# Fitting a nanobody to a MarR family regulator

How does a binder cover a surface where greasy side chains sit among charged ones? Burying hydrocarbon is favorable, but taking water from an arginine or glutamate is costly unless a polar partner replaces it. That is the problem at this mostly helical site on a MarR family DNA-binding transcriptional regulator from Thermomonosporaceae.

Target sequence: MDDAGAPLEPRELRAWMAFLAAGHLIEHEVERQLKRDGGLSHPEFEVLLRLSAAEGERMRMSDLAREVMVSKSRLTYQVTQLERAGLVKRTACESDRRSVWAELTDAGTAALAAVRPGHREVVREVLIEVLTPEEIDLLGDALSRVAGRLRER

Starting nanobody: EVQLVESGGRLVRTGGSLRLSCAASGFTPGLYPMGWFRQAPGKEREVVAAIDVLYEDATHASFVKGRFTISRDNAKNTVYLQMNSLKPEDTAVYYCAASRGFGFTKVEDYDYWGQGTQVTVSS

Computed backbone of the complex, before any changes:
């Protein structure tokens, strides 16, 4: 039965509000670490990470936006900031003049390397150590289902 | 379309070495968890090694730890399995696989599979 007009049950609302709060607080702690260790915002780190893993350490802007799951305009802002900082450069795509490559620079590689050890430790401290092994498994399973459904849309 | 093509499987003597390659097309393997699996006749497919995206950390099954090494070459869109000190019990079809999700240690976590390459270790 479709209950489109019904309010969320108390246990459902609690879970939603906790998810949002934990997400915002964790994001803040991660960003503090990224700024301290590499001068990076979280979105900038996400961009550098994808570029470092890509063939040639570059991606078309459209592909990169898809991989970091943001709009092209938001990505353009982030890449512009990274380019101003010397961590990324943009070049025209030879095979498609309407496309632009975003490419990782040596400085970008160094910035990413500087933040990775601390990033692992923050994730451990703010999330993993707070949970039991069973809770970690349940969280991973539940959130993976949610993400999977949304990626199919 | 996503394709994974394994190569390098062959007959080798006990104690020998072999390097398997997995060429990826239709996606960027550096952006997804990748793994090597094996299946001997009459046995279930089992994880041999996997490599994560975020930290590029490798996980190896205990039965191959110290002998096999998974690695990734993003420039070539290729994942490798270096196999040293081979034993007859390593005889199996070896599969390369990629996960679209976040899990990478279990067969169920993997969505794309290669056709497999046969490794045979003679005594």
């Amino acid at each position: 039965m479709d209950d489109a007009g019904a309010p969320l049950e108390p246990r459902e609302l609690r879970a939603w509000m906790a998810f949002l709060a934990a997400g915002h607080l964790i994001e803040h702690e991660v960003e503090r670490q990224l700024k301290r260790d590499g001068g990076l915002s979280h979105p900038e780190f996400e961009v550098l990470l994808r570029l470092s893993a890509a063939e040639g350490e570059r991606m078309r802007m459209s592909d990169l936006a898809r991989e970091v799951m943001v709009s092209k305009s938001r990505l353009t802002y982030q890449v512009t900031q990274l380019e101003r900082a010397g961590l990324v450069k943009r070049t025209a795509c030879e095979s498609d003049r309407r496309s632009v490559w975003a490419e990782l620079t040596d400085a970008g590689t160094a910035a990413l390397a500087a933040v990775r050890p601390g990033h692992r430790e923050v994730v451990r401290e703010v999330l993993i150590e707070v949970l039991t092994p069973e809770e970690i498994d349940l969280l991973g399973d539940a959130l993976s289902r949610v993400a999977g459904r949304l990626r199919e849309r | 379309e996503v394709q994974l093509v394994e190569s390098g499987g062959r007959l080798v003597r006990t104690g020998g070495s072999l390097r398997l390659s997995c060429a990826a097309s239709g996606f960027t393997p550096g952006l997804y968890p990748m793994g090597w699996f094996r299946q001997a006749p009459g046995k279930e497919r089992e994880v041999v090694a996997a490599i994560d995206v975020l930290y590029e950390d490798a996980t190896h099954a205990s039965f191959v730890k110290g002998r096999f090494t998974i690695s990734r070459d993003n420039a070539k869109n290729t994942v490798y399995l270096q196999m040293n000190s081979l034993k007859p019990e390593d005889t199996a079809v070896y599969y390369c696989a990629a996960s679209r999700g976040f899990g990478f240690t279990k067969v169920e976590d993997y969505d794309y599979w290669g056709q497999g390459t046969q490794v045979t270790v003679s005594s």

Numbering is sequential along each chain, not by an antibody scheme. All structures and binding outcomes here are predictions, with no measurements behind them. Every mutation is in the binder, and each variant is built on and compared with the running best, initially the starting nanobody.

## 1. Positions 31 and 54

Would p.Leu31Tyr + p.Leu54Asp be worth keeping? No, predicted binding declines sharply.

In CDR1, Leu31 rests against target Arg50, Ala53 and Glu67, while Leu54 in CDR2 meets target Phe45 and Leu49. The variant cannot be placed reliably. A charge beside those hydrophobic residues may be costly, though the bulkier tyrosine could also contribute.

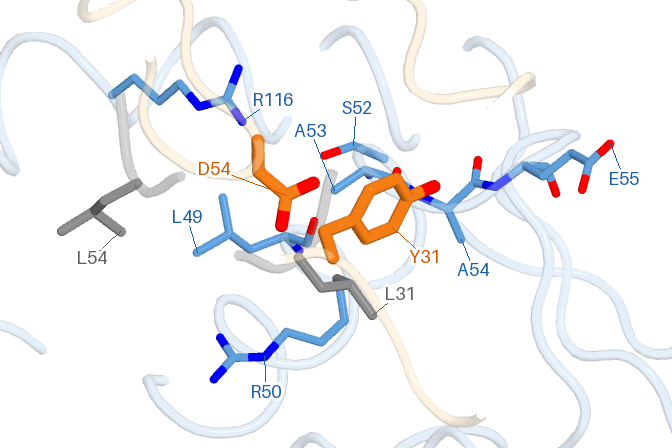
The p.Leu31Tyr + p.Leu54Asp variant is laid onto the earlier pose near target Leu49, Arg50 and Ala53, with old side chains gray, new ones orange and target residues blue. Only one of the repeated predictions is pictured each time, with dashes for its possible hydrogen bonds; only those that persist from model to model count as bonds in the text.

## 2. Positions 54 and 105

Is p.Leu54Trp + p.Thr105Asp expected to bind worse? No, about equally, and it is not kept.

Trp54 retains the contacts with target Phe45 and Leu49, reaches His119 and adds a backbone hydrogen bond to Arg116, suggesting room for a large hydrophobe. Position 105 in CDR3 makes no lasting contact in either form.

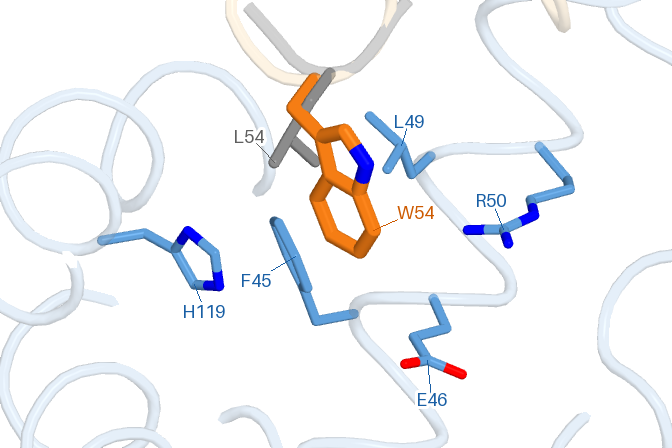
Mutation p.Leu54Trp appears with target Phe45, Leu49 and His119.

## 3. Positions 55 and 57

Does p.Tyr55Gln + p.Asp57Ser represent an improvement? No, a large regression in predicted binding.

In CDR2, Tyr55 lies against target His119 and Arg120 and hydrogen-bonds to the histidine, while Asp57 forms a salt bridge with the arginine. Removing both ring and charge plausibly explains why no convincing pose emerges.

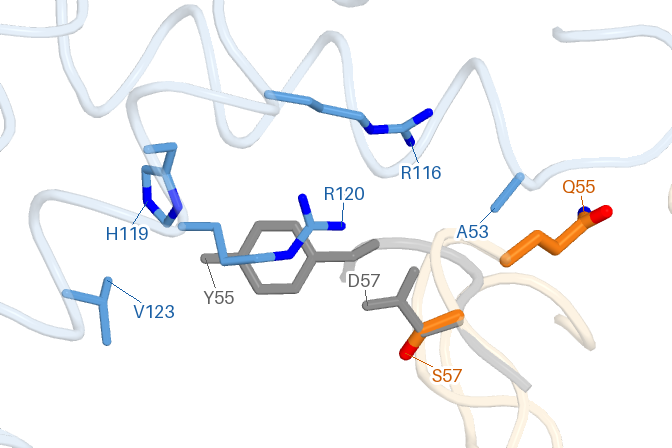
The p.Tyr55Gln + p.Asp57Ser variant is overlaid on the earlier pose near target His119 and Arg120.

## 4. Positions 32 and 54

If the binder carried p.Tyr32His + p.Leu54Gln, would binding get stronger? No, it is predicted to weaken.

Tyr32 in CDR1 hydrogen-bonds to target Glu67, which the shorter histidine may not reach. Glutamine puts a polar amide where leucine meets target Phae45 and Leu49. Either could matter, and the new pose is uncertain.

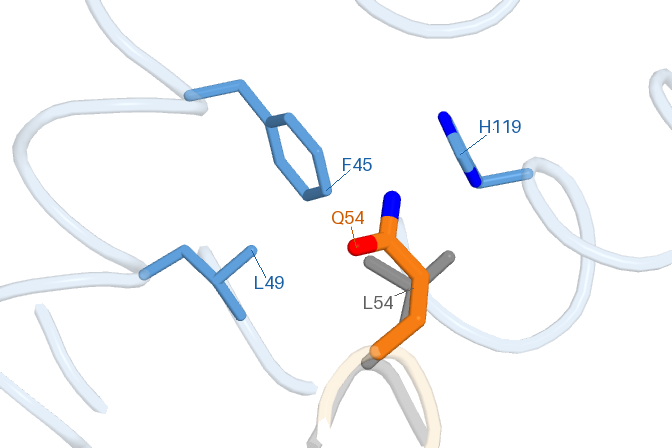
Mutation p.Leu54Gln appears with target Phe45, Leu49 and His119.

## 5. Positions 53 and 104

Would p.Val53Thr + p.Phe104Trp be worth adopting? Not especially; predicted binding barely changes, and the starting design stays.

Unlike valine, Thr53 settles against target Ala53 and makes a backbone hydrogen bond to Arg116. Position 104 remains unengaged. In CDR1, Pro29 gains target Ala54 and Met59, Thr28 loses Ala54, and Leu31 trades Ala53 and Glu67 for Leu49. Gains and losses may cancel.

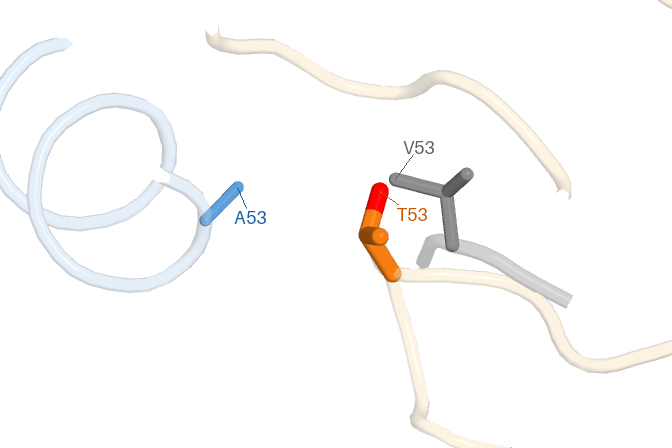
Mutation p.Val53Thr appears beside target Ala53.

## 6. Positions 29 and 30

Is p.Pro29Gly + p.Gly30Ser expected to bind worse? No, better, and it becomes the running best.

Gly30 only grazes target Ala53, whereas Ser30 sits against Arg50 and Ala53 and hydrogen-bonds to Glu67. Position 29 goes from no steady contact to light touches. The pose shifts: the binder's Gly26 backbone bonds to target Glu55, and its Tyr32 and Val53 gain packing while Thr28 and Leu31 lose some. Glycine's flexibility may let the loop present serine's hydroxyl, but neither mutation is tested alone.

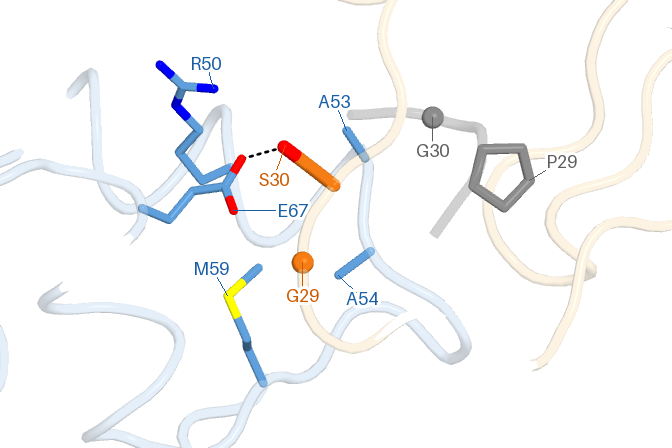
Mutations p.Pro29Gly + p.Gly30Ser appear near target Arg50, Ala53 and Glu67, with the old binder laid onto the new pose.

## 7. Positions 30 and 54

Does p.Ser30Asn + p.Leu54Arg improve binding? No, the prediction is far worse.

No dependable pose results. Asparagine may fit poorly in serine's place by target Arg50 and Glu67. Arginine brings positive charge toward hydrophobic Phe45 and Leu49 on the target, with the like-charged Arg116 nearby.

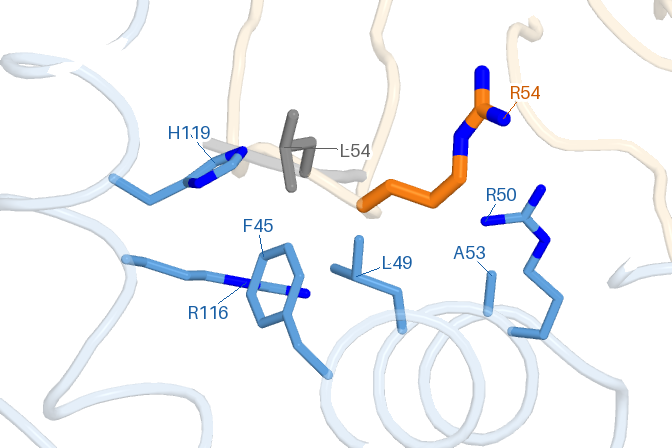
Mutation p.Leu54Arg appears with target Phe45, Leu49 and Arg116.

## 8. Positions 29 and 102

Would binding get stronger with p.Gly29Phe + p.Phe102Leu? No, it is predicted to weaken greatly.

Gly29 skims target residues including Ala53 and Met59, and Phe102 in CDR3 leans on target Ser144. The variant's placement is unresolved; a ring at 29 may crowd CDR1, or leucine may cover the helix less well.

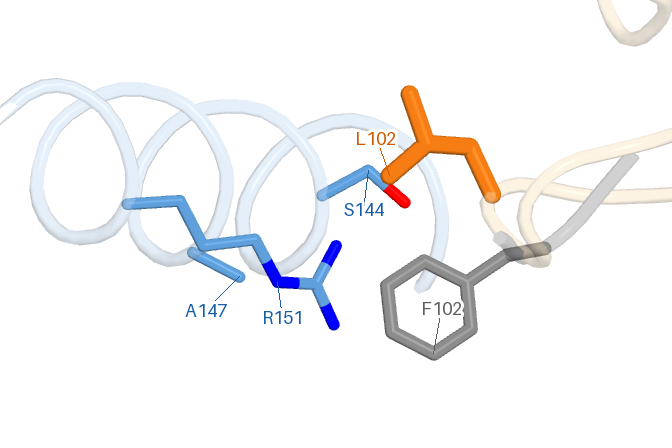
Mutation p.Phe102Leu is overlaid on the earlier pose near target Ser144, Ala147 and Arg151.

## 9. Positions 29 and 57

Would p.Gly29Leu + p.Asp57Asn be worth keeping? No, computed binding falls steeply.

Bulk again replaces the lightly touching glycine. Asparagine keeps roughly the shape of Asp57 but lacks its charge for pairing with target Arg120. Without a trustworthy pose, both remain possible causes.

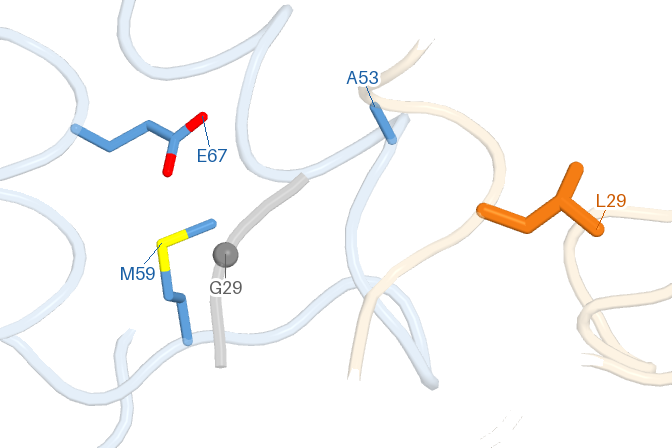
Mutation p.Gly29Leu is overlaid on the earlier pose near target Ala53, Met59 and Glu67.

## 10. Positions 28 and 55

Is p.Thr28Leu + p.Tyr55Ile predicted to bind worse? Yes, much worse.

Thr28 merely brushes target Met59 and Asp63, whereas Tyr55 lies against target His119 and Arg120. Replacing its flat ring with a branched chain seems the likelier problem, although the variant gives no clear pose.

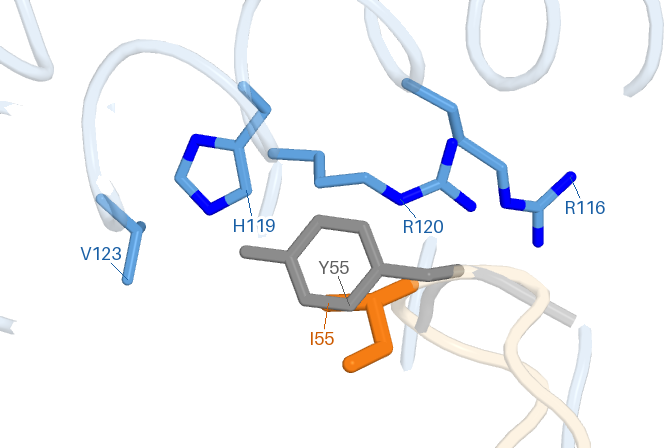
Mutation p.Tyr55Ile is overlaid on the earlier pose near target His119 and Arg120.

## 11. Positions 54 and 58

Does p.Leu54Ile + p.Ala58Pro represent an improvement? Yes, predicted binding improves, and both mutations carry forward.

Ile54 keeps the backbone bond to target Arg116 but loses leucine's packing with Phe45 and Leu49. Position 58 has no steady contact before or after. Binder Tyr55, Asn74 and Asn77 gain contacts with target Arg116, Ser52 and Glu55, respectively, while Ser30 leaves target Arg50 and Tyr55 loses its backbone bond to Arg120. Proline may stiffen CDR2 usefully, but these mixed changes do not clearly explain the gain.

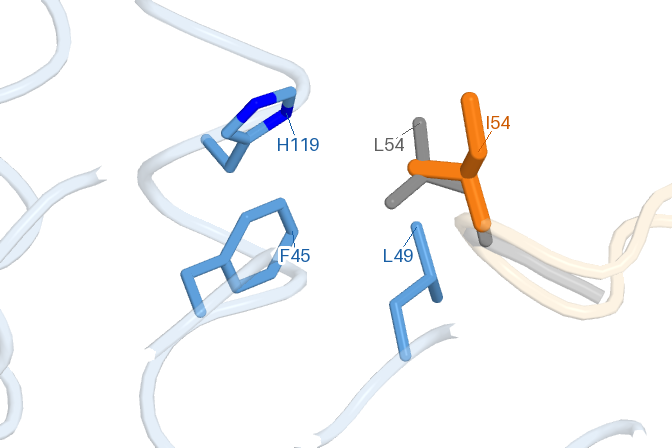
Mutation p.Leu54Ile appears with target Phe45, Leu49 and His119.

## 12. Positions 31 and 55

If the binder carried p.Leu31Ile + p.Tyr55Pro, would it bind more strongly? No, modelled binding weakens severely.

Leu31 now only grazes target Ala53, while Tyr55 engages target Arg116, His119 and Arg120. Proline removes the aromatic ring and constrains the backbone, which could explain the lack of a reliable pose.

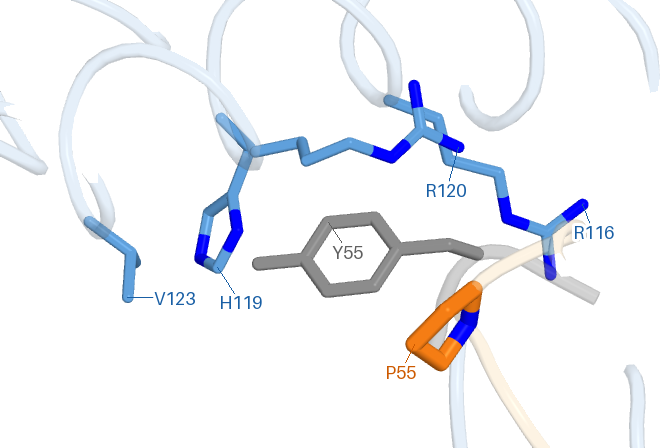
Mutation p.Tyr55Pro is overlaid on the earlier pose near target Arg116, His119 and Arg120.

## 13. Positions 56 and 57

Would p.Glu56Asp + p.Asp57Met be worth adopting? No, predicted binding drops heavily.

Glu56 and Asp57 form salt bridges with target Arg116 and Arg120, respectively. The shorter Asp56 hardly reaches either arginine, and Met57 touches Arg120 without balancing its charge. Binder Tyr55 also loses Arg116. A new backbone bond from Leu31 to target Ala53 and a salt bridge from Lys106 to target Asp141 apparently cannot compensate.

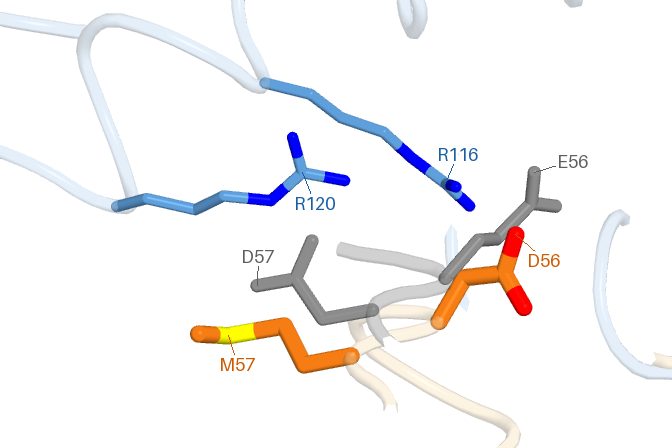
Mutations p.Glu56Asp + p.Asp57Met appear with target Arg116 and Arg120.

## 14. Positions 55 and 56

Is p.Tyr55Asp + p.Glu56Asp expected to bind worse? Yes, by a wide margin.

The variant gives up the ring against target His119, shortens the acid paired with Arg116, and finds no credible pose. Extra negative charge near arginines seems a poor substitute for shape and reach.

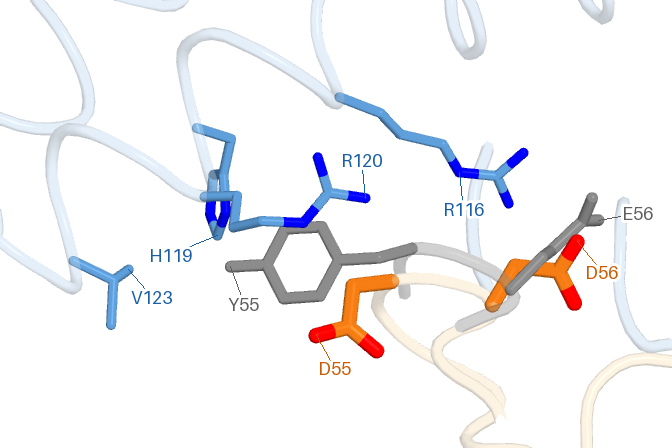
The p.Tyr55Asp + p.Glu56Asp variant is overlaid on the earlier pose near target Arg116, His119 and Arg120.

## 15. Positions 54 and 57

Is p.Ile54Gln + p.Asp57Tyr an improvement? No, a major regression in computed binding.

Ile54 bonds to target Arg116 through its backbone, which glutamine could in principle preserve, but tyrosine cannot replace the salt bridge to Arg120. The pose is uncertain, and added polarity at 54 may share the blame.

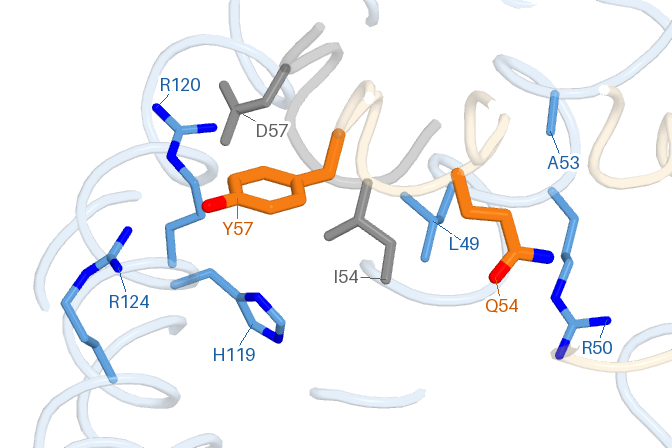
Mutations p.Ile54Gln + p.Asp57Tyr appear with target Leu49, His119 and Arg120.

## 16. Positions 31 and 53

Would binding get stronger with p.Leu31Ile + p.Val53His? Yes, it is predicted to, and both are kept.

Where Leu31 grazes target Ala53, Ile31 forms a backbone-to-backbone hydrogen bond with it. His53 gives up valine's packing on target Ala53 and backbone bond to Arg116, touching them and Leu49 only lightly. CDR1 may sit better, though the credit cannot be divided. Isoleucine's presence here suggests that proline is the trouble in variant 12.

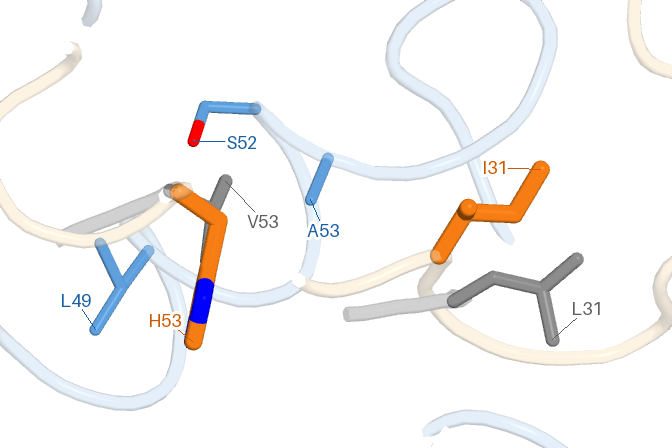
Mutations p.Leu31Ile + p.Val53His appear with target Leu49, Ser52 and Ala53.

## What does this target want from a binder?

The overall best is variant 16, carrying p.Pro29Gly + p.Gly30Ser + p.Leu31Ile + p.Val53His + p.Leu54Ile + p.Ala58Pro. Its predicted binding is far better than the starting design's, with moderate confidence in the interface.

Final nanobody: EVQLVESGGRLVRTGGSLRLSCAASGFTGSIYPMGWFRQAPGKEREVVAAIDHIYEDPTHASFVKGRFTISRDNAKNTVYLQMNSLKPEDTAVYYCAASRGFGFTKVEDYDYWGQGTQVTVSS

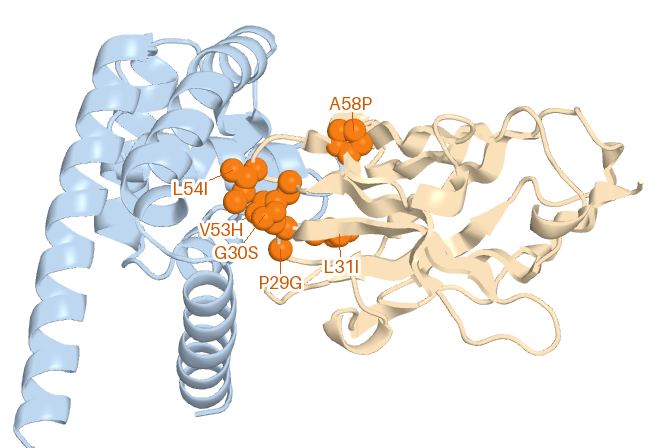
The final complex shows the target in pale blue and the binder in pale orange, with side chains that differ from the start as orange spheres.

In CDR2, the predictions favor an aromatic ring followed by acids: Tyr55 against target Arg116, His119 and Arg120, Glu56 reaching Arg116, and Asp57 pairing with Arg120. Binder position 54 accepts hydrophobic leucine, isoleucine or tryptophan, and proline is compatible at 58.

In CDR1, they favor small residues, Gly29 and Ser30, with serine now bonding to the backbone of target Arg50. The Gly26 and Ile31 backbones bond to target Glu55 and Ala53, and Tyr32 to target Arg50 and Glu67. From CDR3, Arg100 pairs with target Glu67 and Phe102 covers target Ser144 and Ala147.

The predictions argue against bulk at binder position 29, polar or charged residues at 54, replacing Tyr55, shortening Glu56 and neutralizing Asp57. Because every variant pairs two mutations, these preferences are inferences from recurring patterns.